Designing a minibinder for a bacterial DUF3781 domain-containing protein

The starting design is an 88-residue minibinder that lays its strands and loops against a bacterial DUF3781 domain-containing protein.

Target sequence, possibly one domain of the protein: MNADHELLKNLDRLHTTELGIKRIKRNLSLDTDNVVDWCKTEINSANAVIIRNGKNWYVNVDNCIITINAYSYTIITAHKEN

Starting design: MKEYGNYKFYIEKNSDIPNIDELLKLVIEKGKDFIEKYKKYEEDEDVYEVYPIEFRGEYYVAIIEYDPEDKLFYLNLTEVKKDKLDDE

The predicted pose of the binder on its target:
């Protein structure tokens, strides 16, 4: 469905921030040492739904929402969906 | 580094940025209302704002984030192409 999506074509441009690492690990209870790689795997999932809203993409996958700035490919945060 | 009230700014950037002190002043001015709103914020939720900026013929995205645990604002600066900001 989203095989040609701009985000999926440019996963190698993804990066995050110091606070983004902290937020994502806390919000999702992750133990990984590589938050960006974890996010790339989730975004590349067949179940992922990518929606652009304003300045950001929102990726809904496995009851999580990953927020990515569409201009800079910066992963801002992620949280569990209730 | 910039201070506003008792709050410190941690600066992250993707490359060497000429005149970065002037750019940071512009970013903080653009984010003034956001900074004032959240400087005393204590709730555990993700607080951020995104500012596309043109500065001296170059194009940037500034992301201002706030961590209420540390009471610290983070500014992330990424240089982008003009076309990314004009894709409306």
């Amino acid at each position: 469905m989203n095989a040609d999506h701009e985000l999926l074509k440019n996963l190698d441009r993804l990066h995050t921030t110091e606070l983004g690492i902290k937020r994502i690990k806390r919000n999702l209870s992750l133990d990984t040492d590589n938050v960006v790689d974890w996010c790339k795997t989730e975004i590349n999932s067949a179940n992922a739904v990518i929606i652009r809203n304003g300045k950001n993409w929102y990726v809904n996958v496995d009851n999580c929402i990953i927020t990515i700035n569409a201009y800079s490919y910066t992963i801002i945060t992620a949280h569990k969906e209730n | 580094m910039k201070e506003y009230g008792n709050y410190k700014f941690y600066i992250e950037k993707n490359s060497d940025i000429p005149n970065i002190d002037e750019l940071l002043k512009l970013v903080i001015e653009k984010g003034k209302d956001f900074i004032e709103k959240y400087k005393k914020y204590e709730e555990d939720e993700d607080v951020y704002e995104v500012y596309p900026i043109e500065f001296r013929g170059e194009y940037y995205v500034a992301i201002i984030e706030y961590d209420p645990e540390d009471k610290l604002f983070y500014l992330n600066l990424t240089e982008v192409k003009k076309d990314k900001l004009d894709d409306e």

The binder's Y48 and I63 rest against target I76, while its V61, T78, V80 and L85 cover the target loop carrying Y71 and S72. Binder Y10 and E12 lie against target E18. The binder's acidic D44, D46, E65, D67, E69 and D70 face a basic target helix bearing K22, R23 and R26, and in the binder's tail, K84 pairs with target E6.

All structures and outcomes here are computed by a predictive model, not measured in an experiment. Mutations are always in the binder, and each mutant is compared with the running best, initially the starting design.

Briefly, what does D67F+E69I+K84L do to predicted binding?

Result: It impairs it. Binder D67 and E69 give up their salt bridges to target K22, and L84 cannot pair with target E6 as the lysine does. Trading charge pairs for greasy side chains that find little new packing probably costs the design, though the three effects cannot be separated.

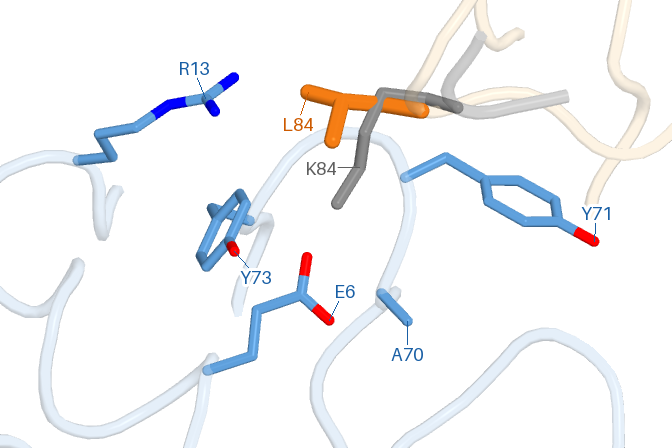
K84L near target E6, R13 and Y71, with the old side chain gray, the new one orange and target residues blue. Here and below, any dashes link polar atoms that lie close in one sampled model; the discussion ignores those that don't recur across predictions.

If N14Y were adopted, would it be worth keeping for binding?

Result: Not especially; predicted binding barely changes. Neither asparagine nor tyrosine makes a lasting contact with the target from this binder loop, so the ring apparently has nothing to work on. N14 stays.

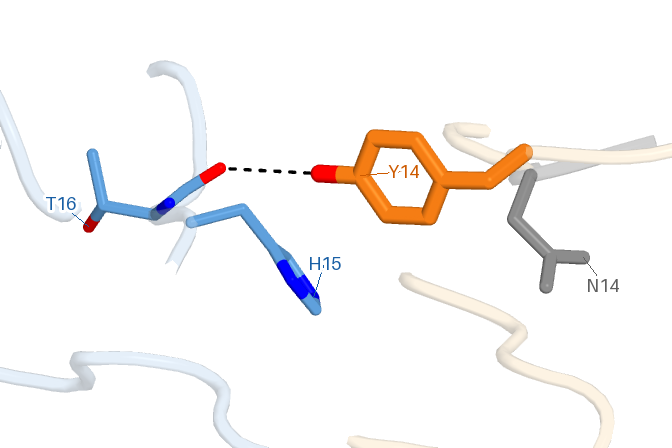
N14Y, shown with target H15 and T16.

Compared with the running best, is the N76I mutant predicted to bind better?

Result: No, predicted binding declines. On the binder's fifth strand, asparagine and isoleucine both lie against target T17. The contacts do not explain the decline.

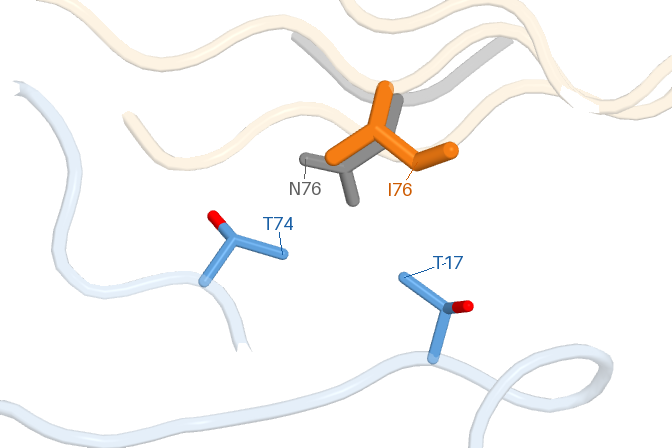
N76I, shown with target T17 and T74.

Does V61K+E69P+D70H make a better or a worse binder in the model?

Result: A far worse predicted binder. The mutant cannot be placed reliably on the target, so its contacts are unknown. In the running best, V61 sits against target Y71 and S72, and E69 and D70 pair with target K22. Putting a charge into a packed site while removing two acids may be too disruptive.

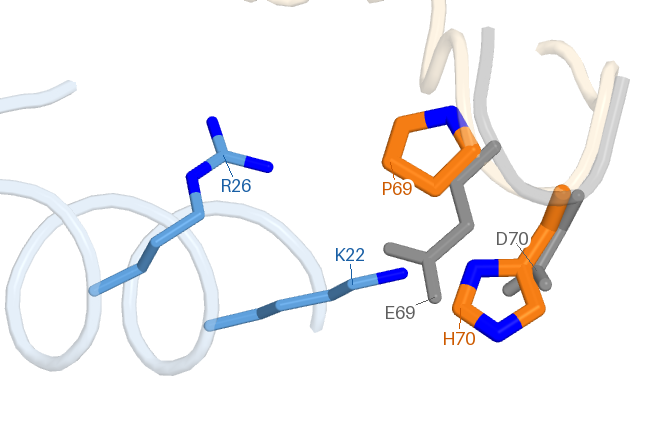
E69P and D70H laid onto the earlier design's pose, with target K22 and R26.

How does V61Y+Y66W+V80Q affect the computed favourability of binding?

Result: It goes down sharply in the prediction. The binder shifts on the target. Its Y61 gains a hydrogen bond to the backbone of target Y71, but position 66 loses its backbone hydrogen bond to target R23, and Q80 leaves target S72. The salt bridge from binder D44 to target R26 also goes. The larger side chains may together be incompatible with the original seating.

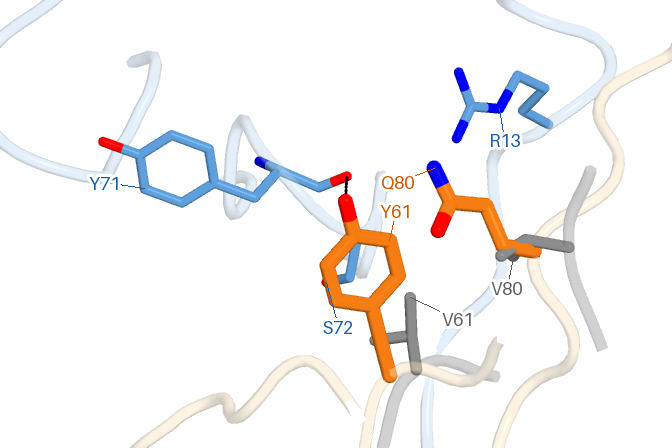
V61Y and V80Q with target R13, Y71 and S72, the old binder laid onto the new pose.

In short, what is the predicted effect of K84D on binding?

Result: It improves it. The lysine in the binder's tail pairs with target E6, bonds to the backbone of target A70 and leans on target Y71. Aspartate exchanges these contacts for a salt bridge to target R13, while binder D87 now packs against and hydrogen-bonds to target Y71. The target offers both charges here, and pairing with its arginine seems to seat the tail better. K84D is carried forward into the running best.

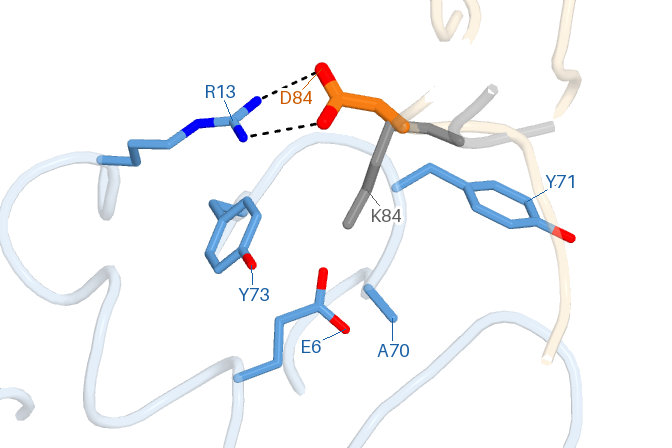
K84D, shown with target E6, R13, A70 and Y71.

Would Y48W+E65Y+D84E be worth keeping for binding purposes?

Result: No, predicted binding declines with it. On the binder's third strand, W48 spreads over target T67, I76 and T77 but lacks the tyrosine's hydrogen bond to target N56. Y65 reaches target I76 and gives up the salt bridge to target R23, while E84 still pairs with target R13. The added aromatic contact may not repay the lost polar bonds, but no single mutation can be blamed.

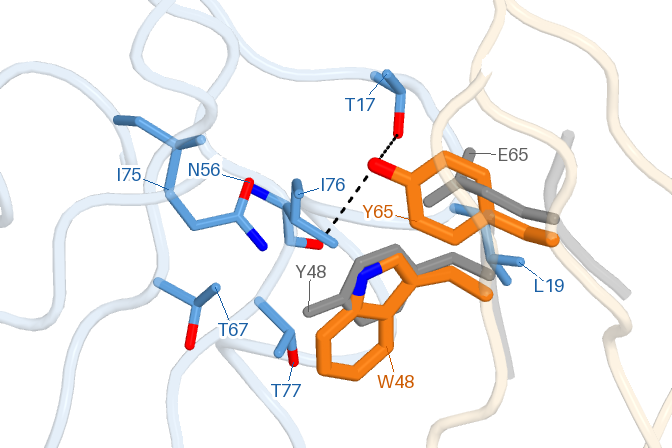
E65Y and Y48W, shown with target T17, L19, N56, T67, I76 and T77.

Set beside the running best, does D46N+Y48K+E49R have improved predicted binding?

Result: No, predicted binding falls steeply. The model finds no dependable placement for this mutant. In the running best, D46 pairs with target R23 and R26, Y48 rests on target I76, and E49 pairs with target K55. Removing two acids and adding two bases plausibly sets this stretch against a positively charged surface.

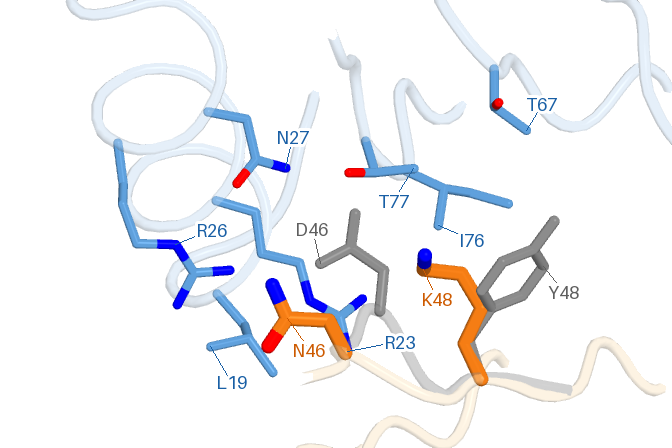
D46N and Y48K laid onto the earlier design's pose, with target R23, R26, N27, I76 and T77.

Is E65D expected to turn this design into a better or a worse binder?

Result: Neither; predicted binding stays comparable. On the binder's fourth strand, the shorter acid keeps the salt bridge to target R23 and the contact with target L19, but no longer reaches target T17. Nearby, target R26 trades binder D46 for binder E69 as a partner. The charged network appears able to rearrange, and E65 stays.

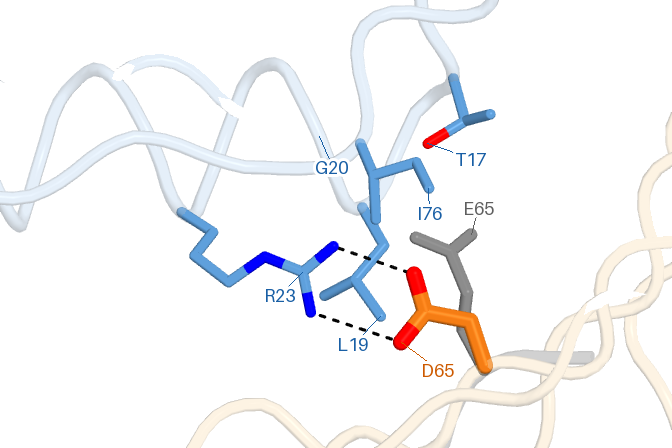
E65D, shown with target T17, L19 and R23.

How is the modelled favourability of binding affected by D46N?

Result: It goes down in the model. From its binder loop, D46 forms salt bridges with target R23 and R26 and hydrogen bonds with target N27 and T77. Asparagine holds on to target R23 alone, through packing and a hydrogen bond. Since the two side chains are nearly the same size, the negative charge is probably what matters.

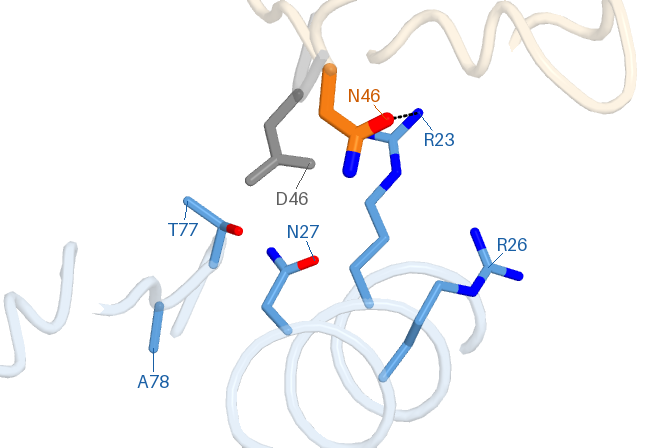
D46N, shown with target R23, R26, N27 and T77.

Briefly, what does E65M do to predicted binding?

Result: It has essentially no effect. Methionine still lies against target T17 and L19, without the hydrogen bond to the threonine or the salt bridge to target R23. Those polar bonds seem dispensable when a flexible side chain preserves the packing. The running best keeps E65.

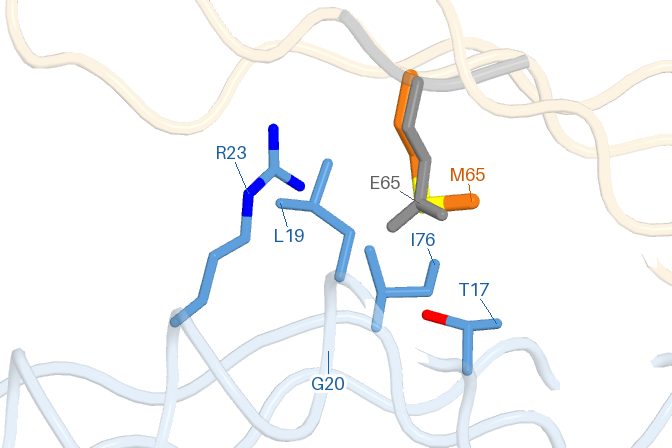
E65M, shown with target T17, L19 and R23.

If D84L were adopted, would it be worth keeping for binding?

Result: No, predicted binding declines with it. Leucine settles against target Y71, but the salt bridge to target R13 disappears, as do the contacts between binder D87 and target Y71. These are the interactions that arrive with K84D, which supports the idea that the aspartate positions the tail.

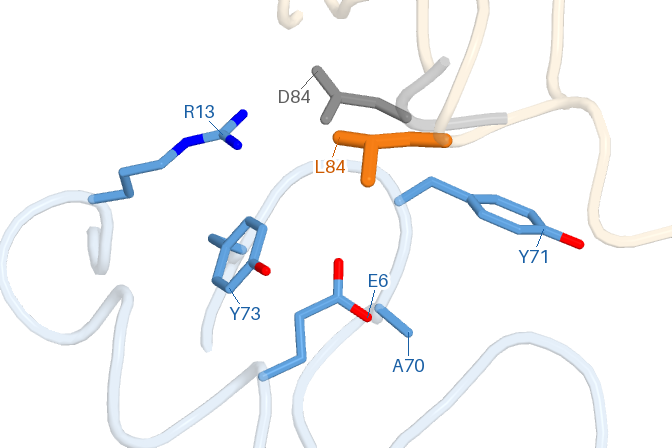
D84L, shown with target E6, R13 and Y71.

Against the running best, is V50I+E65L+L85N predicted to improve binding?

Result: No, predicted binding declines greatly. I50 adds contact with target I76 but loses the backbone hydrogen bond to target K55. L65 touches target R23 without pairing with it and leaves target T17 and L19, and N85 only grazes target Y71. Binder Y10 and E12 also lose contacts with target E18. The damage appears spread across the interface, and its source is not isolated.

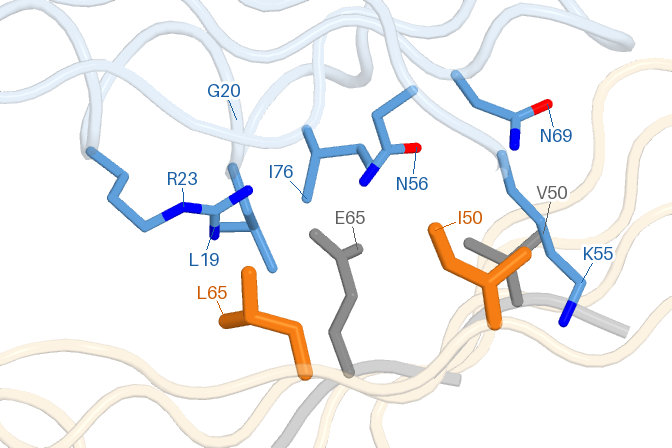
V50I and E65L, shown with target L19, R23, K55 and I76.

Does L24I+D70E+E88Q give a better or a worse binder in the model?

Result: A better predicted binder. Position 24, in the binder's first helix, has no stable target contact before or after. Position 70 only brushes target K22 with either acid, and the terminal Q88 comes just within reach of target E6. Elsewhere, binder E69 gains a salt bridge to target R26 as D46 loses one, and binder D87 lets go of target R52. These contacts do not clearly explain the gain, and all three mutations pass together into the running best.

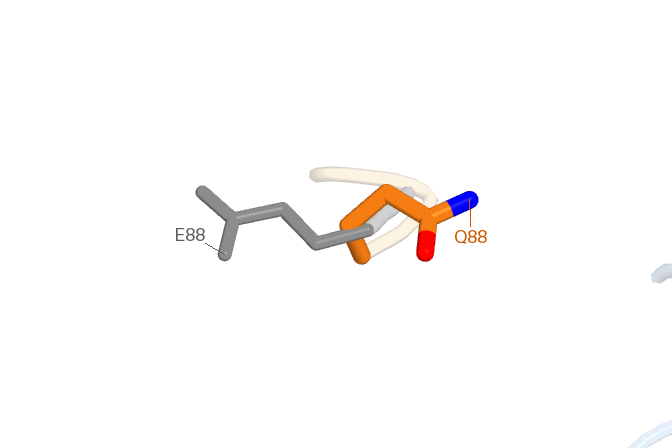
E88Q, with no target residue close enough to be drawn.

What does E12V+V50L+Q88S do to the computed favourability of binding?

Result: It drops a long way in the prediction. Although binder E12 sits near the like charge of target E18, it bonds to that residue's backbone and rests against it and target T17. Valine keeps none of this. L50 retains contact with target N69 but loses target K55, backbone hydrogen bond included, and S88 makes no lasting contact. Losing either strand's hold could account for the drop.

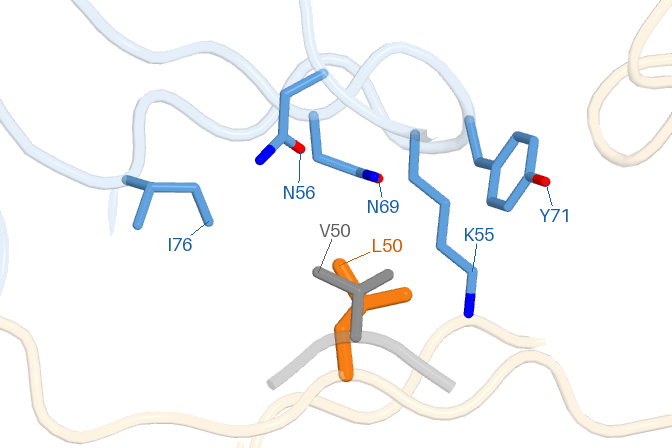
V50L, shown with target K55, N56, N69, Y71 and I76.

In short, what does E65M do to predicted binding in the present running best?

Result: It again has essentially no effect. Methionine now touches only target T17, giving up the glutamate's hydrogen bond there and its contacts with target L19 and R23. Tolerance in two backgrounds suggests that this position does not need a charge. The mutation is not carried forward.

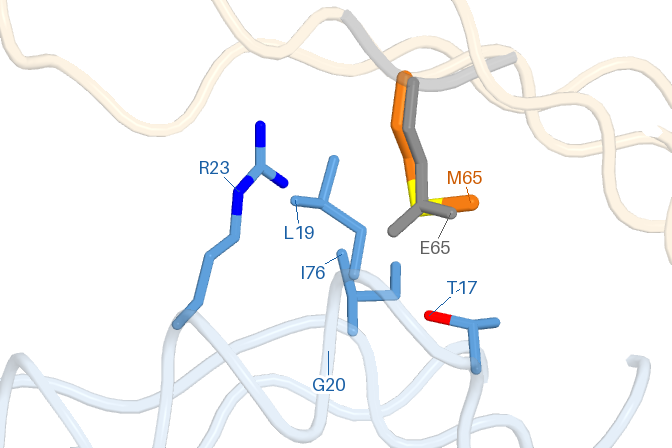
E65M, shown with target T17, L19, G20, R23 and I76.

The best design overall is the starting design with L24I+D70E+K84D+E88Q. It is predicted to bind far better than the start, and its interface is modelled with confidence.

Final design: MKEYGNYKFYIEKNSDIPNIDELIKLVIEKGKDFIEKYKKYEEDEDVYEVYPIEFRGEYYVAIIEYDPEEKLFYLNLTEVKKDDLDDQ

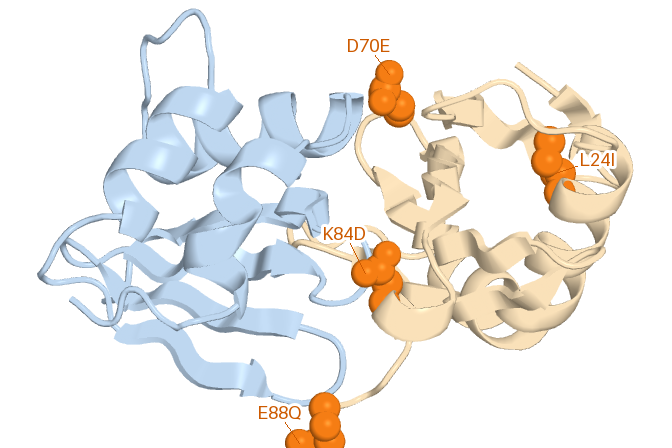
The whole final complex, with the target pale blue, the binder pale orange and the side chains that differ from the start as orange spheres.

The predictions favor a binder that presents acids to this target's basic residues. The clearest cases are aspartate at binder position 46, facing target R23, N27 and T77, and aspartate at 84, facing target R13, since a neutral replacement at either is enough to weaken predicted binding. Binder D44, D67 and E69 extend the pairing to target K22 and R26, and binder E49 to target K55, though none is tested alone.

Along the strands, the predictions favor keeping the existing fit: binder E12 by target T17 and E18, Y48 by target N56 and I76, V50 by target K55, and the compact V61 and V80 against the target's Y71 and S72 loop. That evidence comes from combined mutations, whereas the preference for asparagine over isoleucine at binder position 76 is seen on its own. Binder position 65 accepts glutamate, aspartate or methionine about equally. The changes to avoid, as far as the predictions go, are adding positive charge opposite the target's basic surface, replacing paired loop acids with hydrophobic residues, and enlarging several packed strand residues at once.